The target is an ANTAR domain-containing protein from Streptomyces.

Target sequence: MLSKNRGDGAGKEFSHALGSHASVERATGVLHAVHGMSPAAGFEVLREVAQHTGLTLHSVAESVMAWALGGPLPEMVDQELNAAVRRRMPGDGTQQPG

Starting nanobody, numbered sequentially along the chain: EVQLLESGGGLVQPGGSLRLSCAASGRTSGILGMGWFRQAPGKGREFVATINLVSGTTYYGDSVKGRFTISRDNSKNTAYLQMNSLRAEDTAVYYCAASVRFSSRPRPRGEYDYWGQGTQVTVSS

The two are predicted to dock like this:
Amino acid sequence: MLSKNRGDGAGKEFSHALGSHASVERATGVLHAVHGMSPAAGFEVLREVAQHTGLTLHSVAESVMAWALGGPLPEMVDQELNAAVRRRMPGDGTQQPG
Amino acid sequence: EVQLLESGGGLVQPGGSLRLSCAASGRTSGILGMGWFRQAPGKGREFVATINLVSGTTYYGDSVKGRFTISRDNSKNTAYLQMNSLRAEDTAVYYCAASVRFSSRPRPRGEYDYWGQGTQVTVSS
């Protein structure tokens, strides 16, 4: 198997990780398109939302993608996503020490 | 900071039509939704319509569904409200609103970050 050929033996985990990475990249692309966020800042937004909601990074990314296509945004993701974006917008809510 | 400029209001006979425009200027890159609210004399502010600027998804208040159509032109940062089959009860000041929030369904208040000054629509026979 490819993952065992690379020494970790977790091909399904690698497939899930690759799928999650693709979803995360697409979601950061949405954040870039709508707010001008760098890929790094967008990734940190998704991570923060996942941490605060208890959802996986993949689940958060999928919610952002679904919203961009007209789908619903779960209430907790709605709240945490907006808070995380606002904290990173220039001159808005950024007066925290470092 | 975002500025919203409404236009297209006026006086119209029952059954007539008007098209309102709302042009956003300033730091518009963070605007994710635009919509319309209205306020008749002595009444509270009523949700009319909203559009998600990313997906194009629209939502309408029950009193206007089927008669009003909201649309957008993202290249001009402008939302439009086509109002058909107008009735006396549609008489109000119409306010454009814009949101920087990720939301699938706006609420009547508190979900909009920027407001226009309003444009009067009067339906009179």

All structures and outcomes here are computational predictions, and none comes from an experiment.

## Variant 1: S29V

Calculations indicate that S29V favors complex formation with the target. In the binder's CDR1 loop, S29 only grazes target V34, whereas V29 rests against target H35. A small nonpolar side chain probably covers the histidine ring better than a hydroxyl does. This variant becomes the working design.

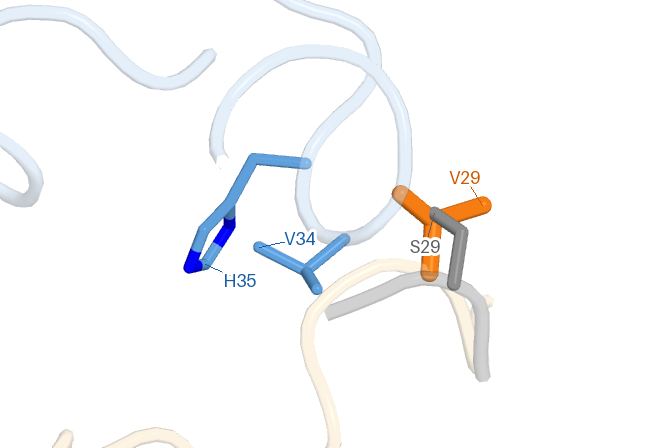
S29V beside target V34 and H35, with the old side chain in gray, the new one in orange and target residues in blue. In every panel, a dashed line is a polar contact in that particular model; some don't hold up in repeat predictions, and the text doesn't count them.

## Variant 2: D113N

For D113N, the predicted verdict is a severely impaired binder. D113, in CDR3, lightly touches target R86, T94 and Q95, and with asparagine the model cannot place the binder reliably. Such faint contacts hardly explain the loss. The negative charge may complement target R86 or help organize CDR3, and D113 is retained.

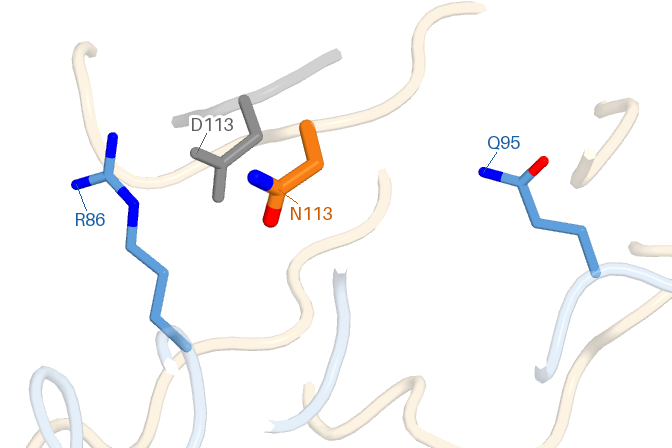
D113N with target R86 and Q95.

## Variant 3: S104M

Once S104M is in the sequence, affinity is expected to be about the same. S104, in CDR3, lies against target P72 and hydrogen-bonds to the backbone of target L73, while methionine finds no lasting contact.

Its neighbors rearrange, which may compensate. Binder F102 gives up side-chain packing with target V34 and N82 but gains packing with L73 and a backbone hydrogen bond to W67. The backbone of binder S103 switches its hydrogen bond from target W67 to D78. With no net gain, the working design keeps serine.

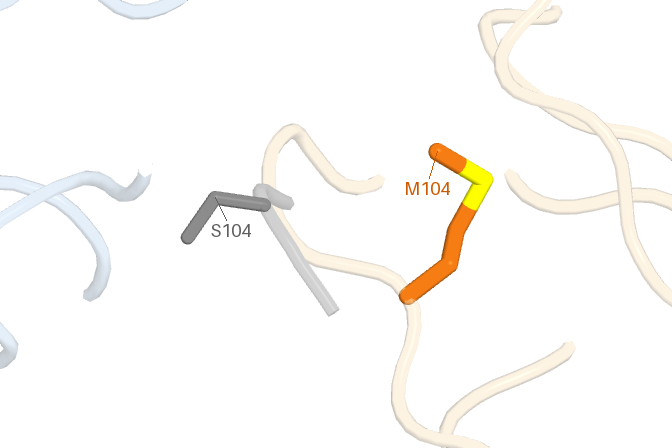
S104M, with the earlier binder superimposed on the new pose.

## Variant 4: V29G

V29G in CDR1 is predicted to disfavor binding. Glycine has no side chain to replace the valine's contact with target H35, and binder V54 also loses touch with target V34. Valine has now outperformed both serine and glycine, supporting the inference that some nonpolar bulk is useful here. V29 stays.

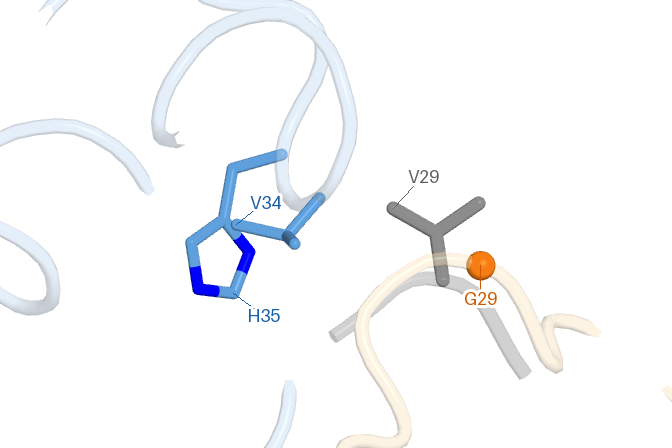
V29G with target V34 and H35.

## Variant 5: V54M/Y114V

Given V54M/Y114V, the model expects greatly diminished binding. V54, in CDR2, sits against target V34, W67 and A68, while Y114, in CDR3, only brushes target G93 and T94. The variant has no dependable pose. Methionine may be too long for the space valine fills, or the tyrosine may support CDR3, but the effects cannot be separated. Neither substitution is kept.

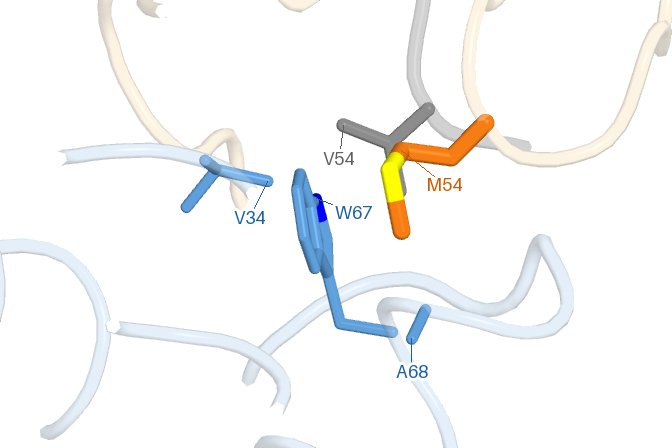
V54M with target V34, W67 and A68.

## Variant 6: L32I/S55I

Predicted affinity with L32I/S55I falls far below that of the working design. L32, in CDR1, meets target V34 and W67, and S55, in CDR2, meets target L69. With both replaced, no convincing complex emerges. Isoleucine branches next to the backbone and could fit poorly at either site, despite the nonpolar partners. The pair is dropped without either being singled out.

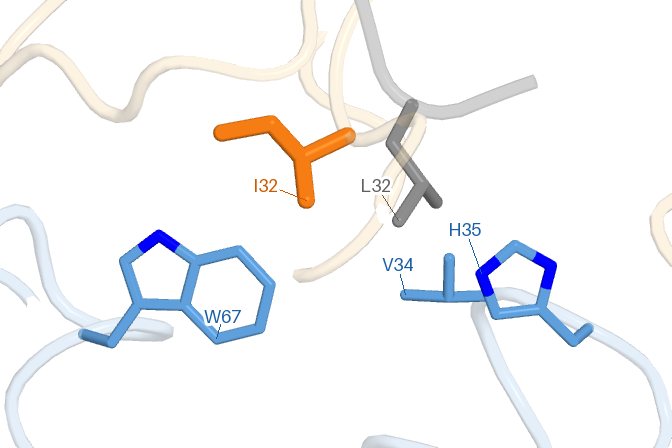
L32I with target V34, H35 and W67.

## Variant 7: G30R

By calculation, G30R disfavors complex formation. G30, in CDR1, makes a backbone-to-backbone hydrogen bond with target V34. Arginine instead packs against V34 and hydrogen-bonds to the backbone of target A33. Meanwhile, binder V29, V54 and S104 lose their contacts with target H35, V34 and P72, respectively. Accommodating a side chain here seems to shift the binder, so glycine remains.

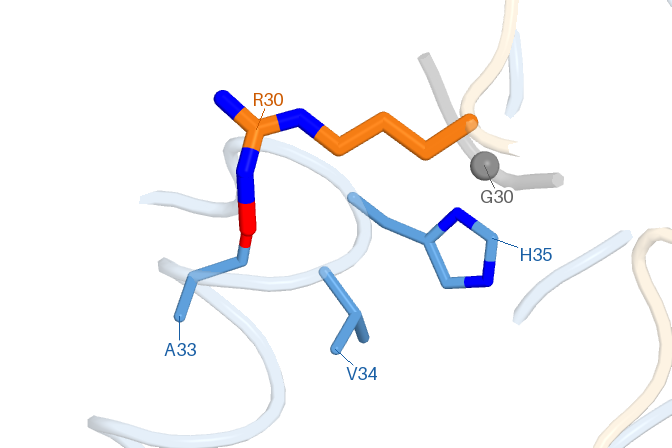
G30R with target A33, V34 and H35.

## Variant 8: R109P

The computed verdict on R109P is an improved binder. Neither arginine nor proline at this CDR3 position holds a contact with the target. Elsewhere in the loop, salt bridges appear between binder R101 and target D78, and between binder R105 and target E75. Proline restricts the backbone and may favor a loop shape that presents these arginines to the acidic residues. R109P joins S29V in the working design.

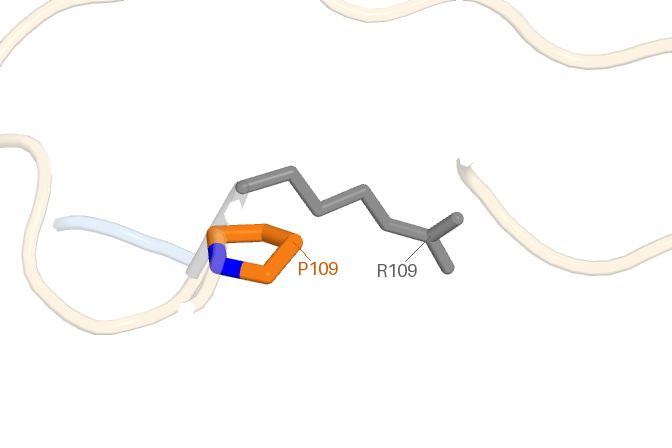
R109P, with no target residue near enough to be drawn.

## Variant 9: F102W

With F102W in place, affinity is expected to be much lower. F102, in CDR3, nestles among target L31, V34, W67, L81, N82 and V85, and its backbone hydrogen-bonds to N82. Tryptophan keeps most of this, loses V85, reaches target V30, H35, V64 and L73, and hydrogen-bonds to H35. Binder R105 also loses its salt bridge to target E75.

Broader contact evidently does not guarantee a better fit. The larger ring may strain a pocket that matches phenylalanine closely, and F102 is retained.

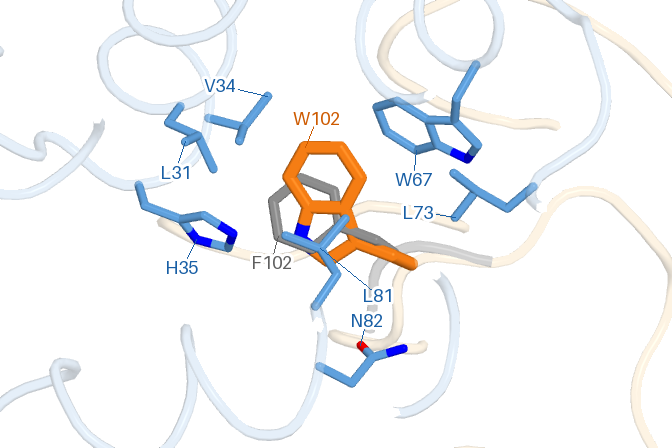
F102W among target L31, V34, H35, W67, L73, L81 and N82.

## Variant 10: S104T

S104T in CDR3 disfavors binding in the model. Serine touches target P72 and L73 and hydrogen-bonds to the L73 backbone. Threonine leans on target W67 instead, and binder S103 loses its backbone hydrogen bond to that residue. The added methyl group may displace the loop without the compensation seen for methionine. Serine stays.

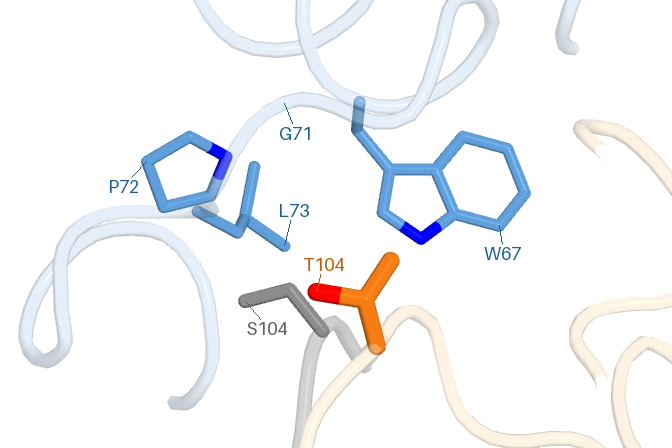
S104T with target W67, G71, P72 and L73.

## Variant 11: R27N

Given R27N, the model expects essentially unaltered binding. Neither residue at this CDR1 position engages the target consistently, which suggests that the positive charge contributes little to the interface. The working design keeps R27.

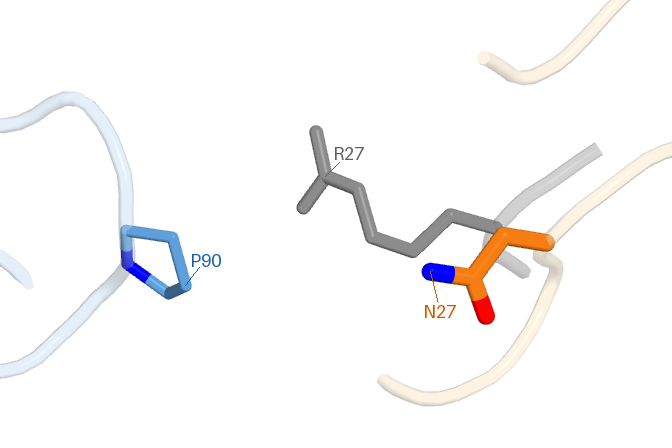
R27N with target P90.

## Variant 12: G30Y/F102Y

G30Y/F102Y leaves predicted affinity sharply reduced relative to the working design. Binder Y30 trades the glycine's backbone hydrogen bond with target V34 for packing against target H35 and M89. Binder Y102 stays in the pocket and keeps the backbone bond to target N82, but loses V34 and both touches and hydrogen-bonds to H35.

Both positions have already responded poorly to larger residues, so either tyrosine could be responsible. Neither is carried forward.

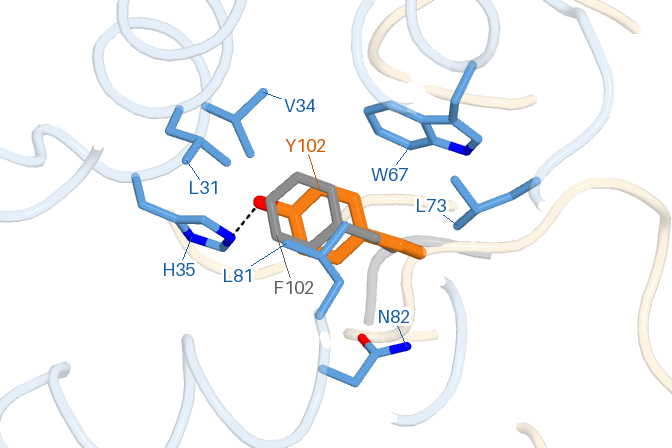
F102Y among target L31, V34, H35, W67, L73, L81 and N82.

## Variant 13: G30D

The calculations indicate that G30D strongly disfavors complex formation. Where glycine bonded to the backbone of target V34, aspartate yields no trustworthy pose. Since positive and negative residues both do worse, the likelier requirement is glycine's small size or backbone freedom, though a carboxylate near nonpolar V34 may add to the cost. G30 is kept.

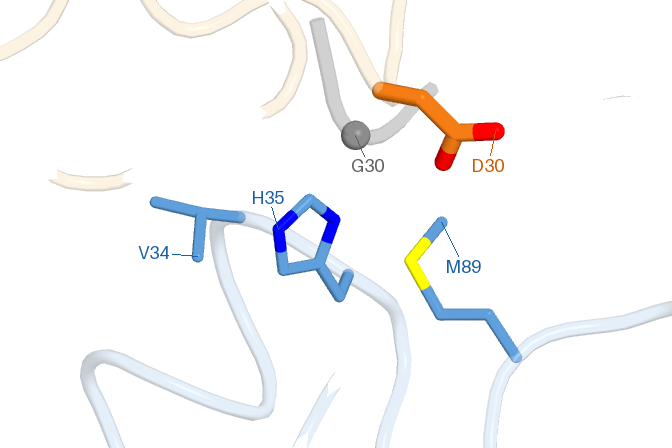
G30D with target V34, H35 and M89.

## Variant 14: S55L/R105V

For S55L/R105V, the modelled verdict is a badly impaired binder. Binder S55 had rested against target L69 and binder R105 had paired with target E75, and the variant cannot be positioned with confidence. Leucine may crowd CDR2, while valine removes a charge and could reshape CDR3. Position 55 has only been enlarged alongside another change, so its role is unresolved. Both substitutions are discarded.

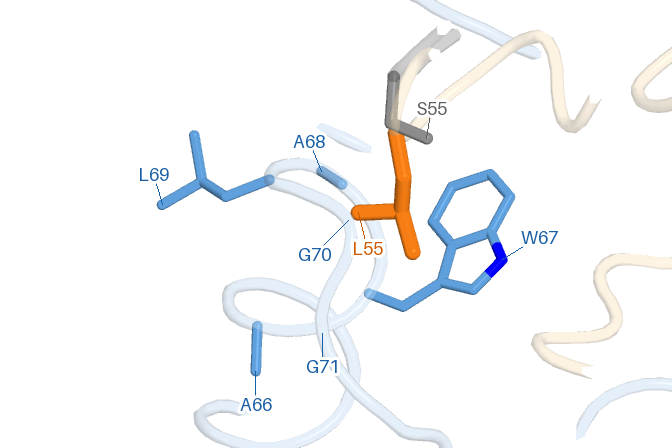
S55L with target A66, W67, A68, L69, G70 and G71, the variant superimposed on the earlier design's pose.

## Variant 15: F102H

Once F102H is introduced, expected affinity is far lower. Phenylalanine fills the target pocket around L31, V34, W67, L81 and V85, whereas histidine gives no reliable complex. Its smaller, polar ring is probably a poor match for these nonpolar walls, so aromatic character alone appears insufficient. F102 remains.

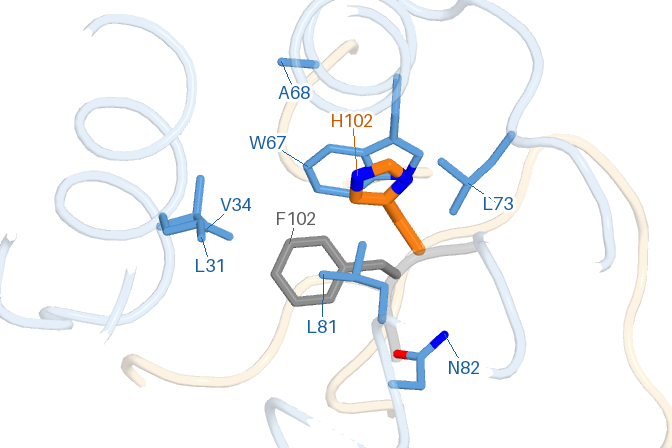
F102H with target L31, V34, W67, A68, L73, L81 and N82, the variant superimposed on the earlier design's pose.

## Variant 16: G33A/R107Q

G33A/R107Q, spanning CDR1 and CDR3, is predicted to favor binding. Binder position 33 makes no stable target contact as glycine or alanine. Q107 gives up the arginine's salt bridge to target D78, and the bridge from binder R105 to target E75 disappears too.

The contacts do not explain the gain, though they suggest that these two bridges are dispensable. Alanine might steady CDR1, or glutamine might ease repulsion within the arginine-rich CDR3, but neither is tested alone. Both enter the working design.

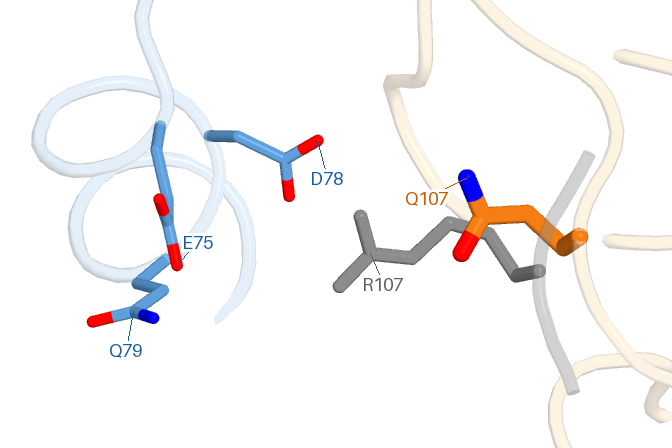
R107Q with target E75, D78 and Q79.

## Variant 17: S104R

Given S104R, the model expects much weaker binding. Serine's packing against target P72 and its hydrogen bond to the L73 backbone give way to an uncertain pose, even with acidic target E75 and D78 nearby. Because the long but neutral methionine was tolerated, length alone is an unlikely cause, and charge or the bulky guanidinium tip may matter more. S104 is retained.

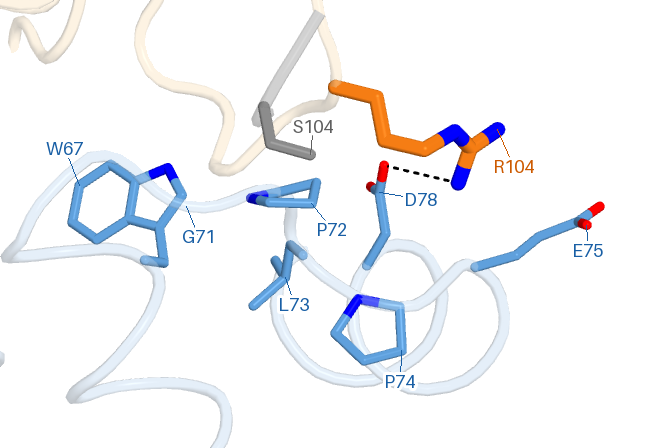
S104R with target W67, G71, P72, L73, P74, E75 and D78.

## Variant 18: L32K/S104Y

With L32K/S104Y, computed affinity drops steeply from that of the working design, and no credible pose is found. Lysine puts a charge where binder L32 met target V34 and W67. Tyrosine puts a large ring where binder S104 fitted against target P72 and the L73 backbone. Either could be disruptive, and neither is adopted.

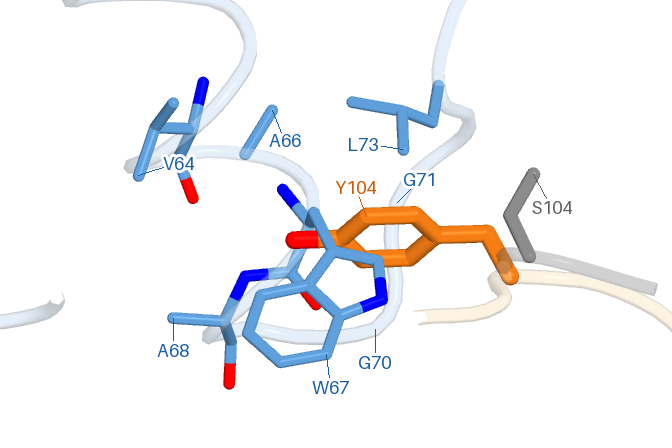
S104Y with target V64, A66, W67, A68, G70, G71 and L73, the variant superimposed on the earlier design's pose.

## Variant 19: F102I

According to the calculations, F102I strongly disfavors complex formation. Isoleucine keeps the backbone hydrogen bond to target N82 and still touches H35, W67 and L81, but loses packing with L31, V34, N82 and V85. Binder L32 and V100 gain contacts with target H35, including a backbone hydrogen bond from V100, while binder V29, V54 and S55 lose theirs with target H35, V34 and L69, respectively.

The binder seems to resettle around an underfilled pocket, which implies that hydrophobicity without the flat ring is not enough. F102 stays.

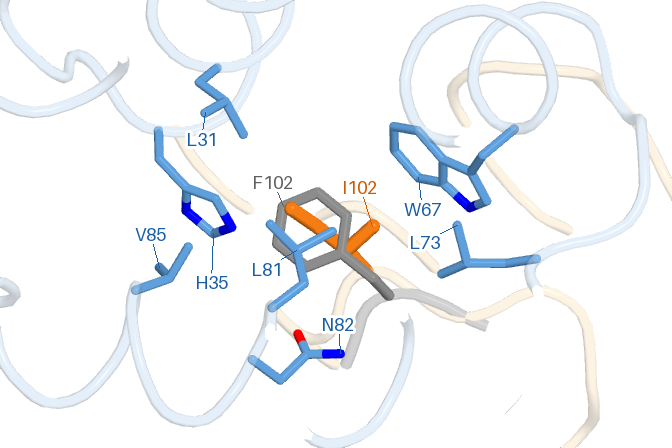
F102I among target L31, H35, W67, L73, L81, N82 and V85.

## The final design and the target's preferences

The best design is variant 16, which carries S29V/G33A/R107Q/R109P. It has a confidently modelled interface and is predicted to bind far better than the starting nanobody.

Final sequence: EVQLLESGGGLVQPGGSLRLSCAASGRTVGILAMGWFRQAPGKGREFVATINLVSGTTYYGDSVKGRFTISRDNSKNTAYLQMNSLRAEDTAVYYCAASVRFSSRPQPPGEYDYWGQGTQVTVSS

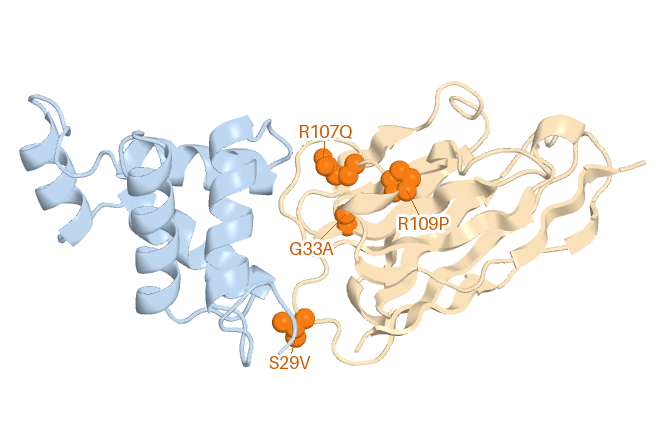
The final complex, with the target in pale blue, the binder in pale orange and side chains that differ from the start as orange spheres.

The predictions favor an interface built around binder F102, in the largely nonpolar helical pocket formed by target L31, V34, H35, W67, L81, N82 and V85. Larger, more polar and aliphatic replacements all fare much worse. Around this anchor, they favor a small nonpolar residue at binder position 29 against target H35, and glycine at position 30. Binder L32 and V54 cover target V34 and W67, and S55 meets target L69. These three are best preserved, although each was changed only in combination.

In CDR3, binder R101 pairs with target D78, the S103 backbone bonds to target W67, and S104 fits against target P72 and the L73 backbone. Position 104 tolerates methionine without benefit, while threonine and especially arginine are disfavored. Away from the main contacts, the predictions favor keeping D113 and adopting P109 and the A33/Q107 pair, possibly through effects on loop shape.

The changes to avoid are a side chain at position 30, any departure from the size and character of F102, and removal of the charge at position 113. Extra contacts are a poor guide by themselves, since the model favors designs that keep the central fit intact, even when peripheral salt bridges are lost.